Interviewer: The target is protein-L-isoaspartate O-methyltransferase from Maritalea: MQDDDQPQNLEWAKASLVLGLRQKGITQRLVVDAFERVPHELFVPDEYADHAYKDCALPIECGQSMTSPVKVAQMLSKLKFDEQVPKILEIGTGSGYATALLSRFAKRVFSIEKYGTLLRLAQDRWEKLKLSNIVSLHDDGLAGWKHQAPFSRILLTGSVREVTPDLLDQLEDGGILLAPVGAPNELQQLIRYERIGDQFADDVVGTIRLAPLMHGKSQTL

The starting design is a 65-residue minibinder: SVDFSDWTDASKLRLLKWIKESLESYGVPVPEESLDNFAEVAESFFANHGGDFDSYKDFVSVFKR

Folding the sequences together gives this model.
């Protein structure tokens, strides 16, 4: 498509993304509306903003990558956002793009990022968008955020080898956790956990391949 | 594999810098940055380290400037 290299065509690229999501069966109103309203191009460096709506990962600071908008939408579609929820925990803020989407689904979003540089950049972007319901923490996030628990939804934006009982215990009754589970160099299972009283049910709801969430807090690298 | 034959040295070094940072974040050995082994380092990284790289060619294209 010759239009991919025109900056003024970003609204067309976003519209094409949204149409494509609906064609893939992603039709929850809150999800579709969030992708229409949150400008992905503000979450990538200016020099490749024209790549913002392509179905591919993009490099970001600290040797990290951001998930394609299509894969973000696929994950959000599995979290059952038919209505807003009280609290969402995101583990792996990254660029802050998925955080900005999640902020439309909850009274409060809690987001954890191990790289201080990434977190500061994300915070700047949220401030520019006047998003006021995001609380963030500089930590690796693999133990969740017990002080702010319980959460209605928990999203891991990177892969883990397992989802721990300690993290699942931070879900409210009826709450849902979604995570890519598997080795970093393999096709991972996208597993959805639901809390039912003191028990947890789990379903494989798809496949995905995301970079791993890693232990340890860091400023840069 | 990706054809790097029309990449400038500057573009290759931008990708190598990102790869080095990524390997450091995984806690694995970091090869010395070098244009002499650029293609080998890039191919080894994307073959052995995970991520949303199904479009490896598209991912690396942002470094080509």
């Amino acid at each position: 498509m010759q239009d991919d290299d025109q900056p003024q065509n970003l609204e067309w690229a976003k519209a094409s993304l949204v149409l494509g999501l609906r064609q893939k069966g992603i039709t929850q109103r809150l999800v579709v509306d969030a992708f229409e309203r949150v400008p992905h191009e503000l979450f990538v460096p200016d020099e490749y903003a024209d790549h913002a709506y392509k179905d591919c990962a993009l490099p970001i600071e600290c040797g990290q990558s951001m998930t394609s908008p299509v894969k973000v939408a696929q994950m959000l579609s599995k979290l059952k956002f038919d209505e807003q929820v009280p609290k969402i925990l995101e583990i792996g803020t990254g660029s802050g793009y998925a955080t900005a989407l999640l902020s439309r689904f909850a009274k409060r979003v809690f987001s954890i990022e191990k790289y201080g540089t990434l977190l500061r950049l994300a915070q700047d972007r949220w401030e520019k968008l006047k998003l006021s319901n995001i609380v963030s923490l500089h930590d690796d996030g693999l133990a969740g955020w017990k002080h702010q628990a319980p959460f209605s939804r928990i999203l891991l934006t990177g892969s883990v080898r397992e989802v721990t009982p300690d993290l699942l215990d931070q879900l409210e009754d009826g709450g849902i956790l979604l995570a890519p589970v598997g080795a970093p160099n393999e096709l991972q299972q996208l597993i959805r956990y639901e809390r039912i009283g003191d028990q947890f049910a789990d379903d494989v709801v798809g496949t995905i391949r995301l970079a791993p969430l890693m232990h340890g807090k860091s400023q840069t690298l | 594999s990706v054809d790097f034959s029309d990449w400038t040295d500057a573009s290759k070094l931008r990708l190598l810098k990102w790869i080095k940072e990524s390997l450091e974040s995984y806690g694995v050995p970091v090869p010395e940055e070098s244009l002499d082994n650029f293609a080998e380092v890039a191919e080894s990284f994307f073959a052995n380290h995970g991520g949303d790289f199904d479009s490896y060619k598209d991912f690396v294209s942002v470094f080509k400037r």

Where do they meet?

Designer: Mostly on target loops and short strands. The binder's helix 1 lies against target G63, Q64, P212 and M214, helix 4 covers the area around target P59, and the stretch between reaches target K71 and R209. All structures and binding outcomes here are computed predictions, not measurements.

Interviewer: Each step makes replacements in the parent sequence, the best binder so far. Are E24A, D52K and F63L likely to hurt the interaction?

Designer: Yes, the prediction is far worse. No reliable pose emerges, so there are no new contacts to compare. Lysine at 52 might be repelled by nearby target K71 and R209, but no replacement is isolated.

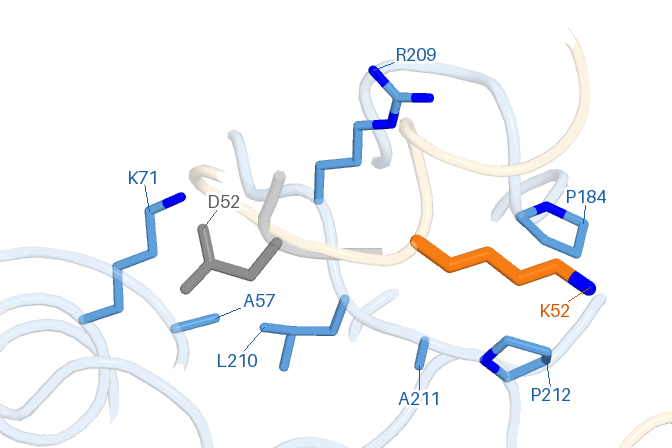
D52K laid onto the earlier pose near target K71, R209 and A211, with the old side chain gray, the new orange and target residues blue. Throughout, dashed lines are the polar contacts of just the one model drawn; the text goes by what most predictions agree on, which may be fewer bonds.

Interviewer: True or false: D52F alone would outperform the parent sequence.

Designer: True, it is predicted to, and it becomes the parent. Aspartate only grazes the target, whereas phenylalanine rests against target S65, R209, L210 and A211 and hydrogen-bonds to K71 through its backbone. The ring probably buries surface that a short, charged side chain cannot.

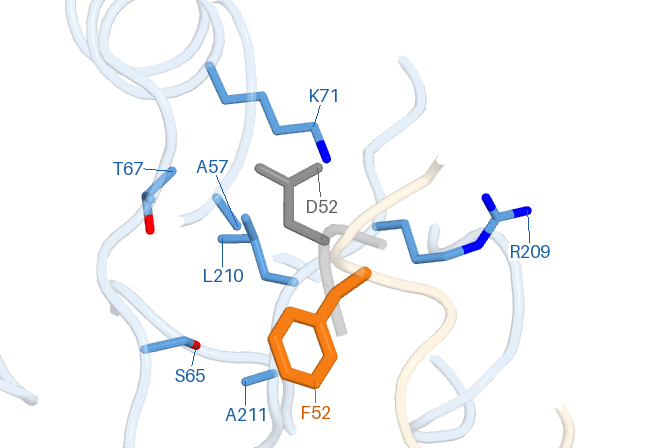
D52F with target S65, K71, R209, L210 and A211.

Interviewer: H49L: good idea or bad idea?

Designer: Bad idea here; predicted binding drops. Histidine brushes target N185, while leucine makes no lasting contact. Binder A47 and G51 lose their backbone hydrogen bonds to N185, so the cost may be indirect.

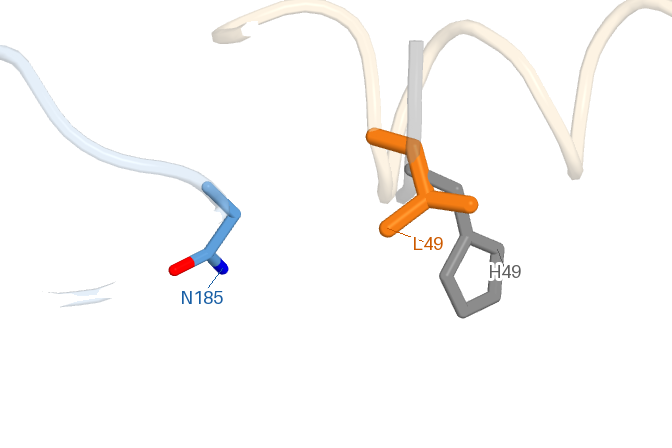
H49L with target N185.

Interviewer: Would you expect E21Y, D54N and R65K to destabilise the complex?

Designer: Yes, it is likely destabilised. Tyrosine 21 gives up a hydrogen bond to target G63 and leans on L221. Neutral asparagine 54 trades salt bridges with target K71 and R209 for a hydrogen bond to K71. Lysine 65 gains a bond to target E47's backbone. The lost charge pairing is a plausible cause, though unproven.

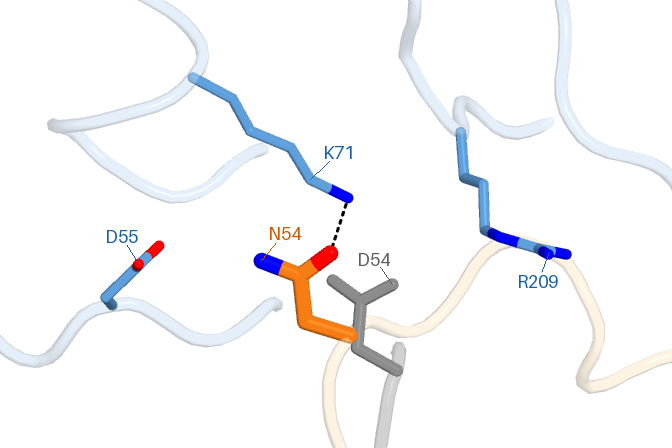
D54N with target K71 and R209.

Interviewer: Could S25R, Y26F and F63L boost affinity?

Designer: No, they likely reduce it. Arginine 25 exchanges a hydrogen bond to target Q64 for contacts with G63 and M214. Phenylalanine 26 keeps target M214 but loses P212, and leucine 63 still meets target P59. Binder W18 loses its packing against that proline. The blame cannot be divided.

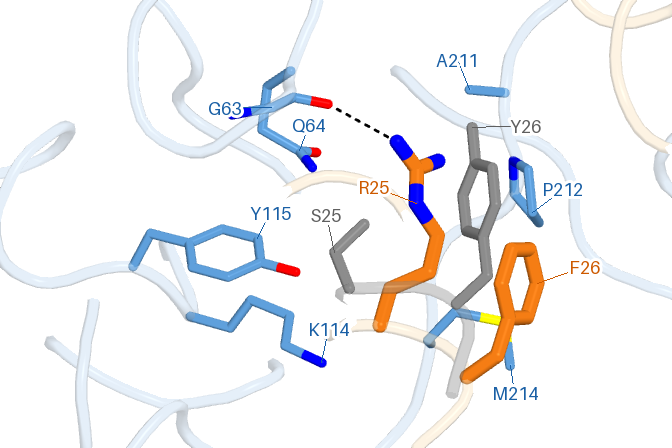
S25R and Y26F with target G63, Q64, P212 and M214.

Interviewer: Might E21T, S25G and F46R bind more poorly?

Designer: No, the model expects better binding, and all three are carried forward. Threonine 21 and glycine 25 give up hydrogen bonds to target G63 and Q64, although threonine nestles against C62 and G63. Arginine 46 has no consistent contact. Binder G50 and G51 gain backbone bonds to target N185 and R209, respectively, and binder F52 shifts toward P184, so helix 3 may sit better.

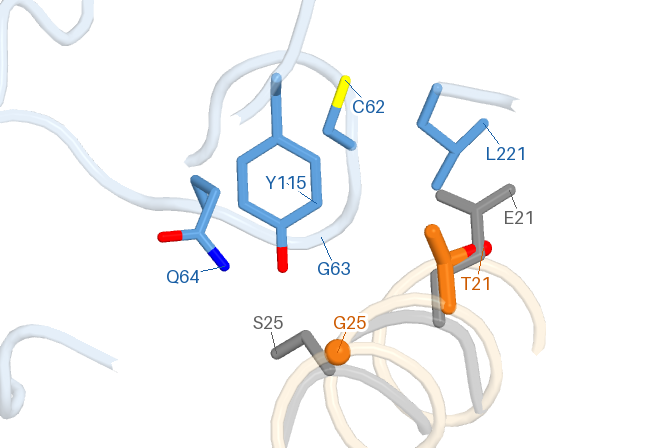
E21T and S25G with target C62, G63 and Q64.

Interviewer: Are T21E, H49L and F53Y likely to weaken the interaction?

Designer: No, they should help in the model, and this is the new parent. The restored glutamate hydrogen-bonds to the backbone of target C62 and G63, and tyrosine 53 adds target S65 to its A57 contact. Binder Y26 gains a bond to target Q64, and binder D54 a salt bridge to R209. Leucine 49, unfavorable alone earlier, only skims target N185 and may be a passenger.

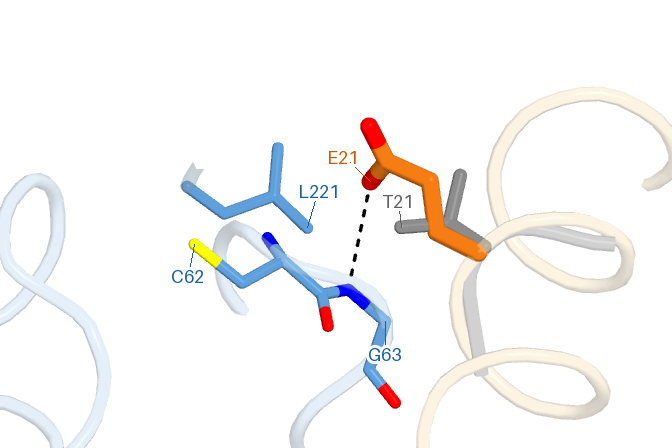
T21E with target C62 and G63.

Interviewer: True or false: R46Y, L49H and F52E would beat the parent.

Designer: False, predicted binding falls sharply. Positions 46 and 49 have little target contact either way. Glutamate 52 finds target T67, L210 and K71 but abandons the ring's packing on P184, N185 and P212. A charge probably suits that largely nonpolar patch poorly.

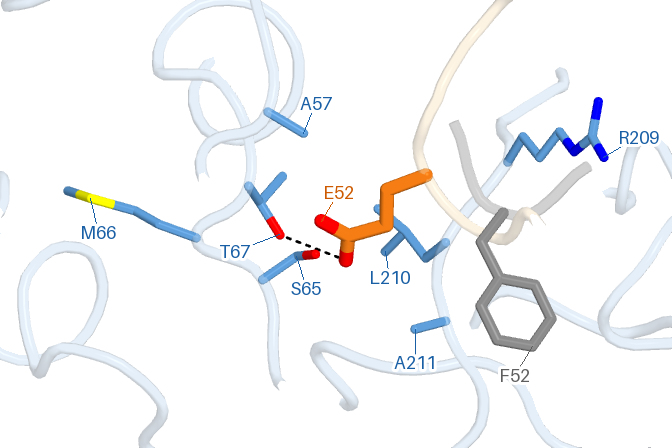
F52E, with the old binder laid onto the new pose, near target T67, L210 and A211.

Interviewer: Is F63H a good or bad idea?

Designer: Bad; modelled affinity declines. Both rings lie against target P59, but binder R65 loses its hydrogen bond to target E47. Proline offers a nonpolar face, which I infer suits phenylalanine better than polar histidine.

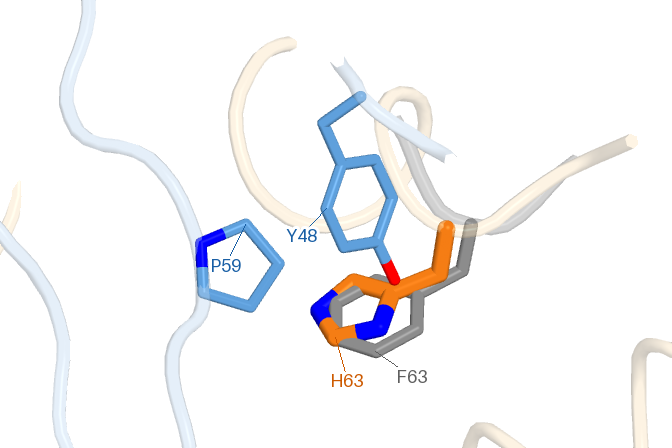
F63H with target Y48 and P59.

Interviewer: Would E21D, F59Y and V62N make the complex less stable?

Designer: Yes, much less, by prediction. Aspartate 21, a carbon shorter, loses the bonds to target C62 and G63. Tyrosine 59 keeps phenylalanine's contacts. Asparagine 62 replaces valine's packing on target Y48, L58 and P59 with hydrogen bonds to Y48 and A57. Lost reach and lost nonpolar contact could both matter.

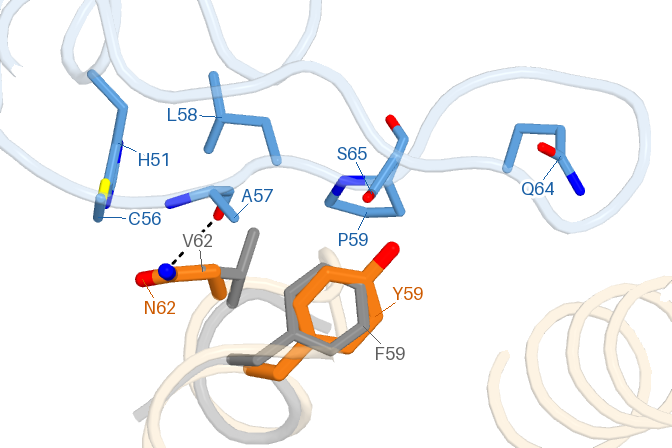
F59Y and V62N with target A57, L58, P59 and S65.

Interviewer: Could E21D, L49R and F59W strengthen binding?

Designer: No, they likely weaken it greatly. Aspartate 21 again misses its hydrogen bonds, and arginine 49 finds no stable partner. Tryptophan 59 still covers target A57 to P59 and bonds to S65, but binder Y26 loses target Q64, and binder Y53 loses A57. Sharing E21D with the previous step makes it a suspect, no more.

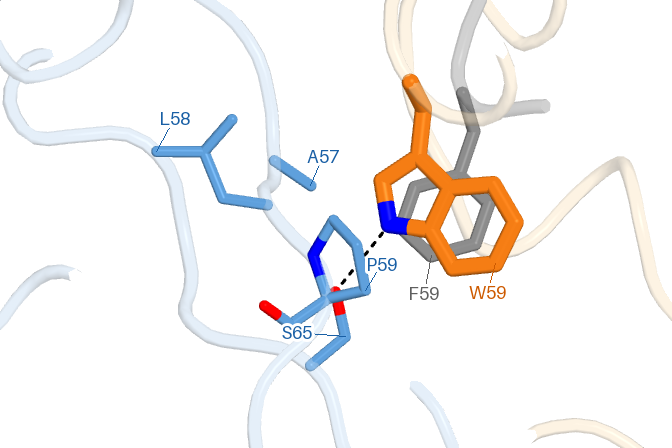
F59W with target A57, L58, P59 and S65.

Interviewer: Might W18F, F52D and R65K be expected to bind less well?

Designer: Yes, far poorer binding is expected. Phenylalanine 18 keeps the packing but, lacking tryptophan's ring NH, loses the hydrogen bonds to target I60 and Q64. Aspartate 52 bonds to target N185 but leaves P184 and P212. Lysine 65 loses both the bond to target E47 and a salt bridge with D50. Any of these could contribute.

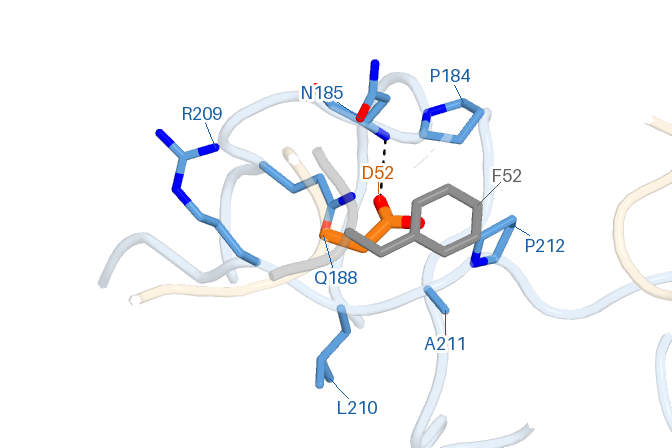
F52D with target P184, N185, A211 and P212.

Interviewer: Is Y53H likely to hurt?

Designer: Yes, it is predicted to hurt badly. Histidine keeps target A57 but loses S65, and binder E21 loses its bond to target C62. Phenylalanine at 53 also touched only A57 in an earlier parent, so contacts don't fully explain the drop. A larger, less polar ring may be preferred.

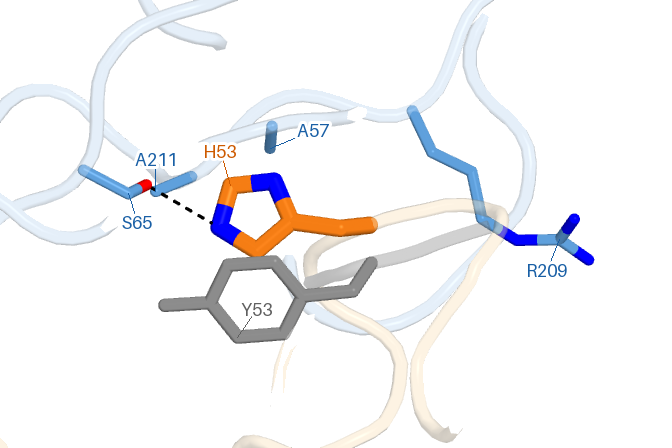
Y53H with target A57 and S65.

Interviewer: True or false: L49I, F52R and F63G would improve on the parent.

Designer: False, they fall far short in the prediction. Isoleucine 49 grazes target N185 as leucine does. Arginine 52 only brushes target Q64 and A211, and glycine 63 has no side chain to offer target P59. The pose shifts, plausibly because two aromatic anchors vanish together.

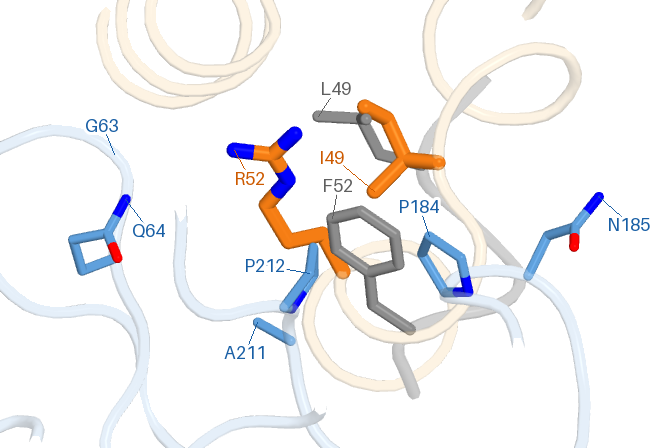
F52R and L49I with target Q64, P184, N185, A211 and P212.

Interviewer: S22N, G51L and F63M: good idea or bad?

Designer: Bad; computed binding drops steeply. Asparagine 22 retains serine's contacts with target G63, and methionine 63 keeps target P59 while adding Y48. Leucine 51 keeps the backbone bond to target R209 but loses the one to N185, as does binder N48. Glycine may permit a closer approach, though that isn't tested alone.

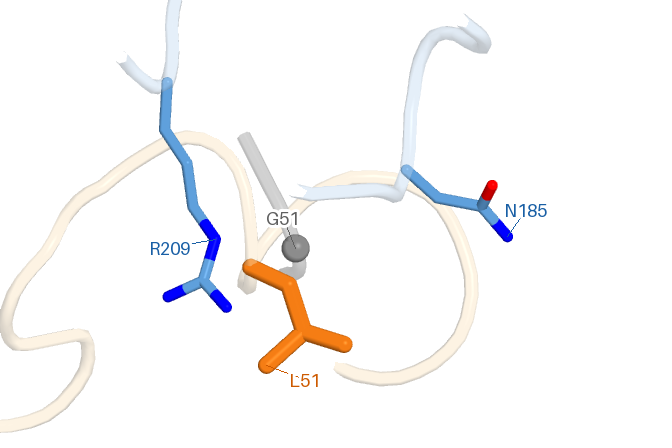
G51L with target N185 and R209.

Interviewer: Which design comes out best overall?

Designer: The parent from step seven, carrying S25G, F46R, H49L, D52F and F53Y. It is predicted to bind far better than the start, with a confidently modelled interface: SVDFSDWTDASKLRLLKWIKESLEGYGVPVPEESLDNFAEVAESFRANLGGFYDSYKDFVSVFKR

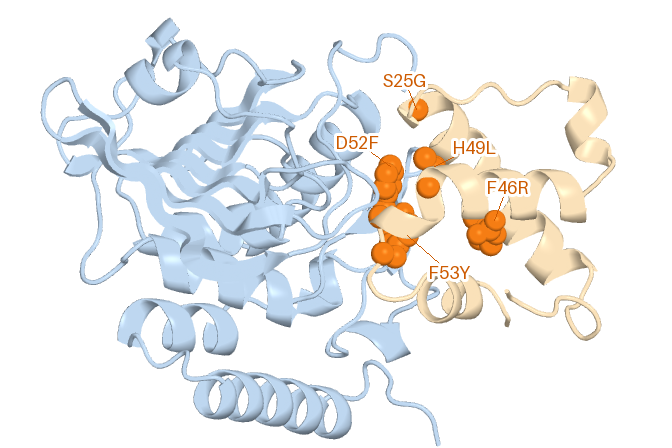
The final complex, with the target pale blue, the binder pale orange and side chains that differ from the start as orange spheres.

Interviewer: What does this target want from a binder?

Designer: The predictions favor aromatic rings on its nonpolar patches. Single replacements support phenylalanine at 52, against target P184, A211 and P212; tyrosine over histidine at 53, by target A57 and S65; and phenylalanine over histidine at 63, on target P59.

Evidence for the rest comes from combined replacements. Binder F59 and V62 supply nonpolar cover around target L58 and P59. Binder W18, E21 and S22 need hydrogen-bonding groups that reach the target backbone between I60 and Q64, while binder Y26 spans target Q64, P212 and M214. Binder G51 leaves room beside target N185. An acid at 54 pairs with target K71 and R209, and arginine at 65 with target D50.

The predictions disfavor charge at 52 and histidine at 53 or 63. More tentatively, they argue against aspartate at 21, bulk at 51 and a polar side chain at 62.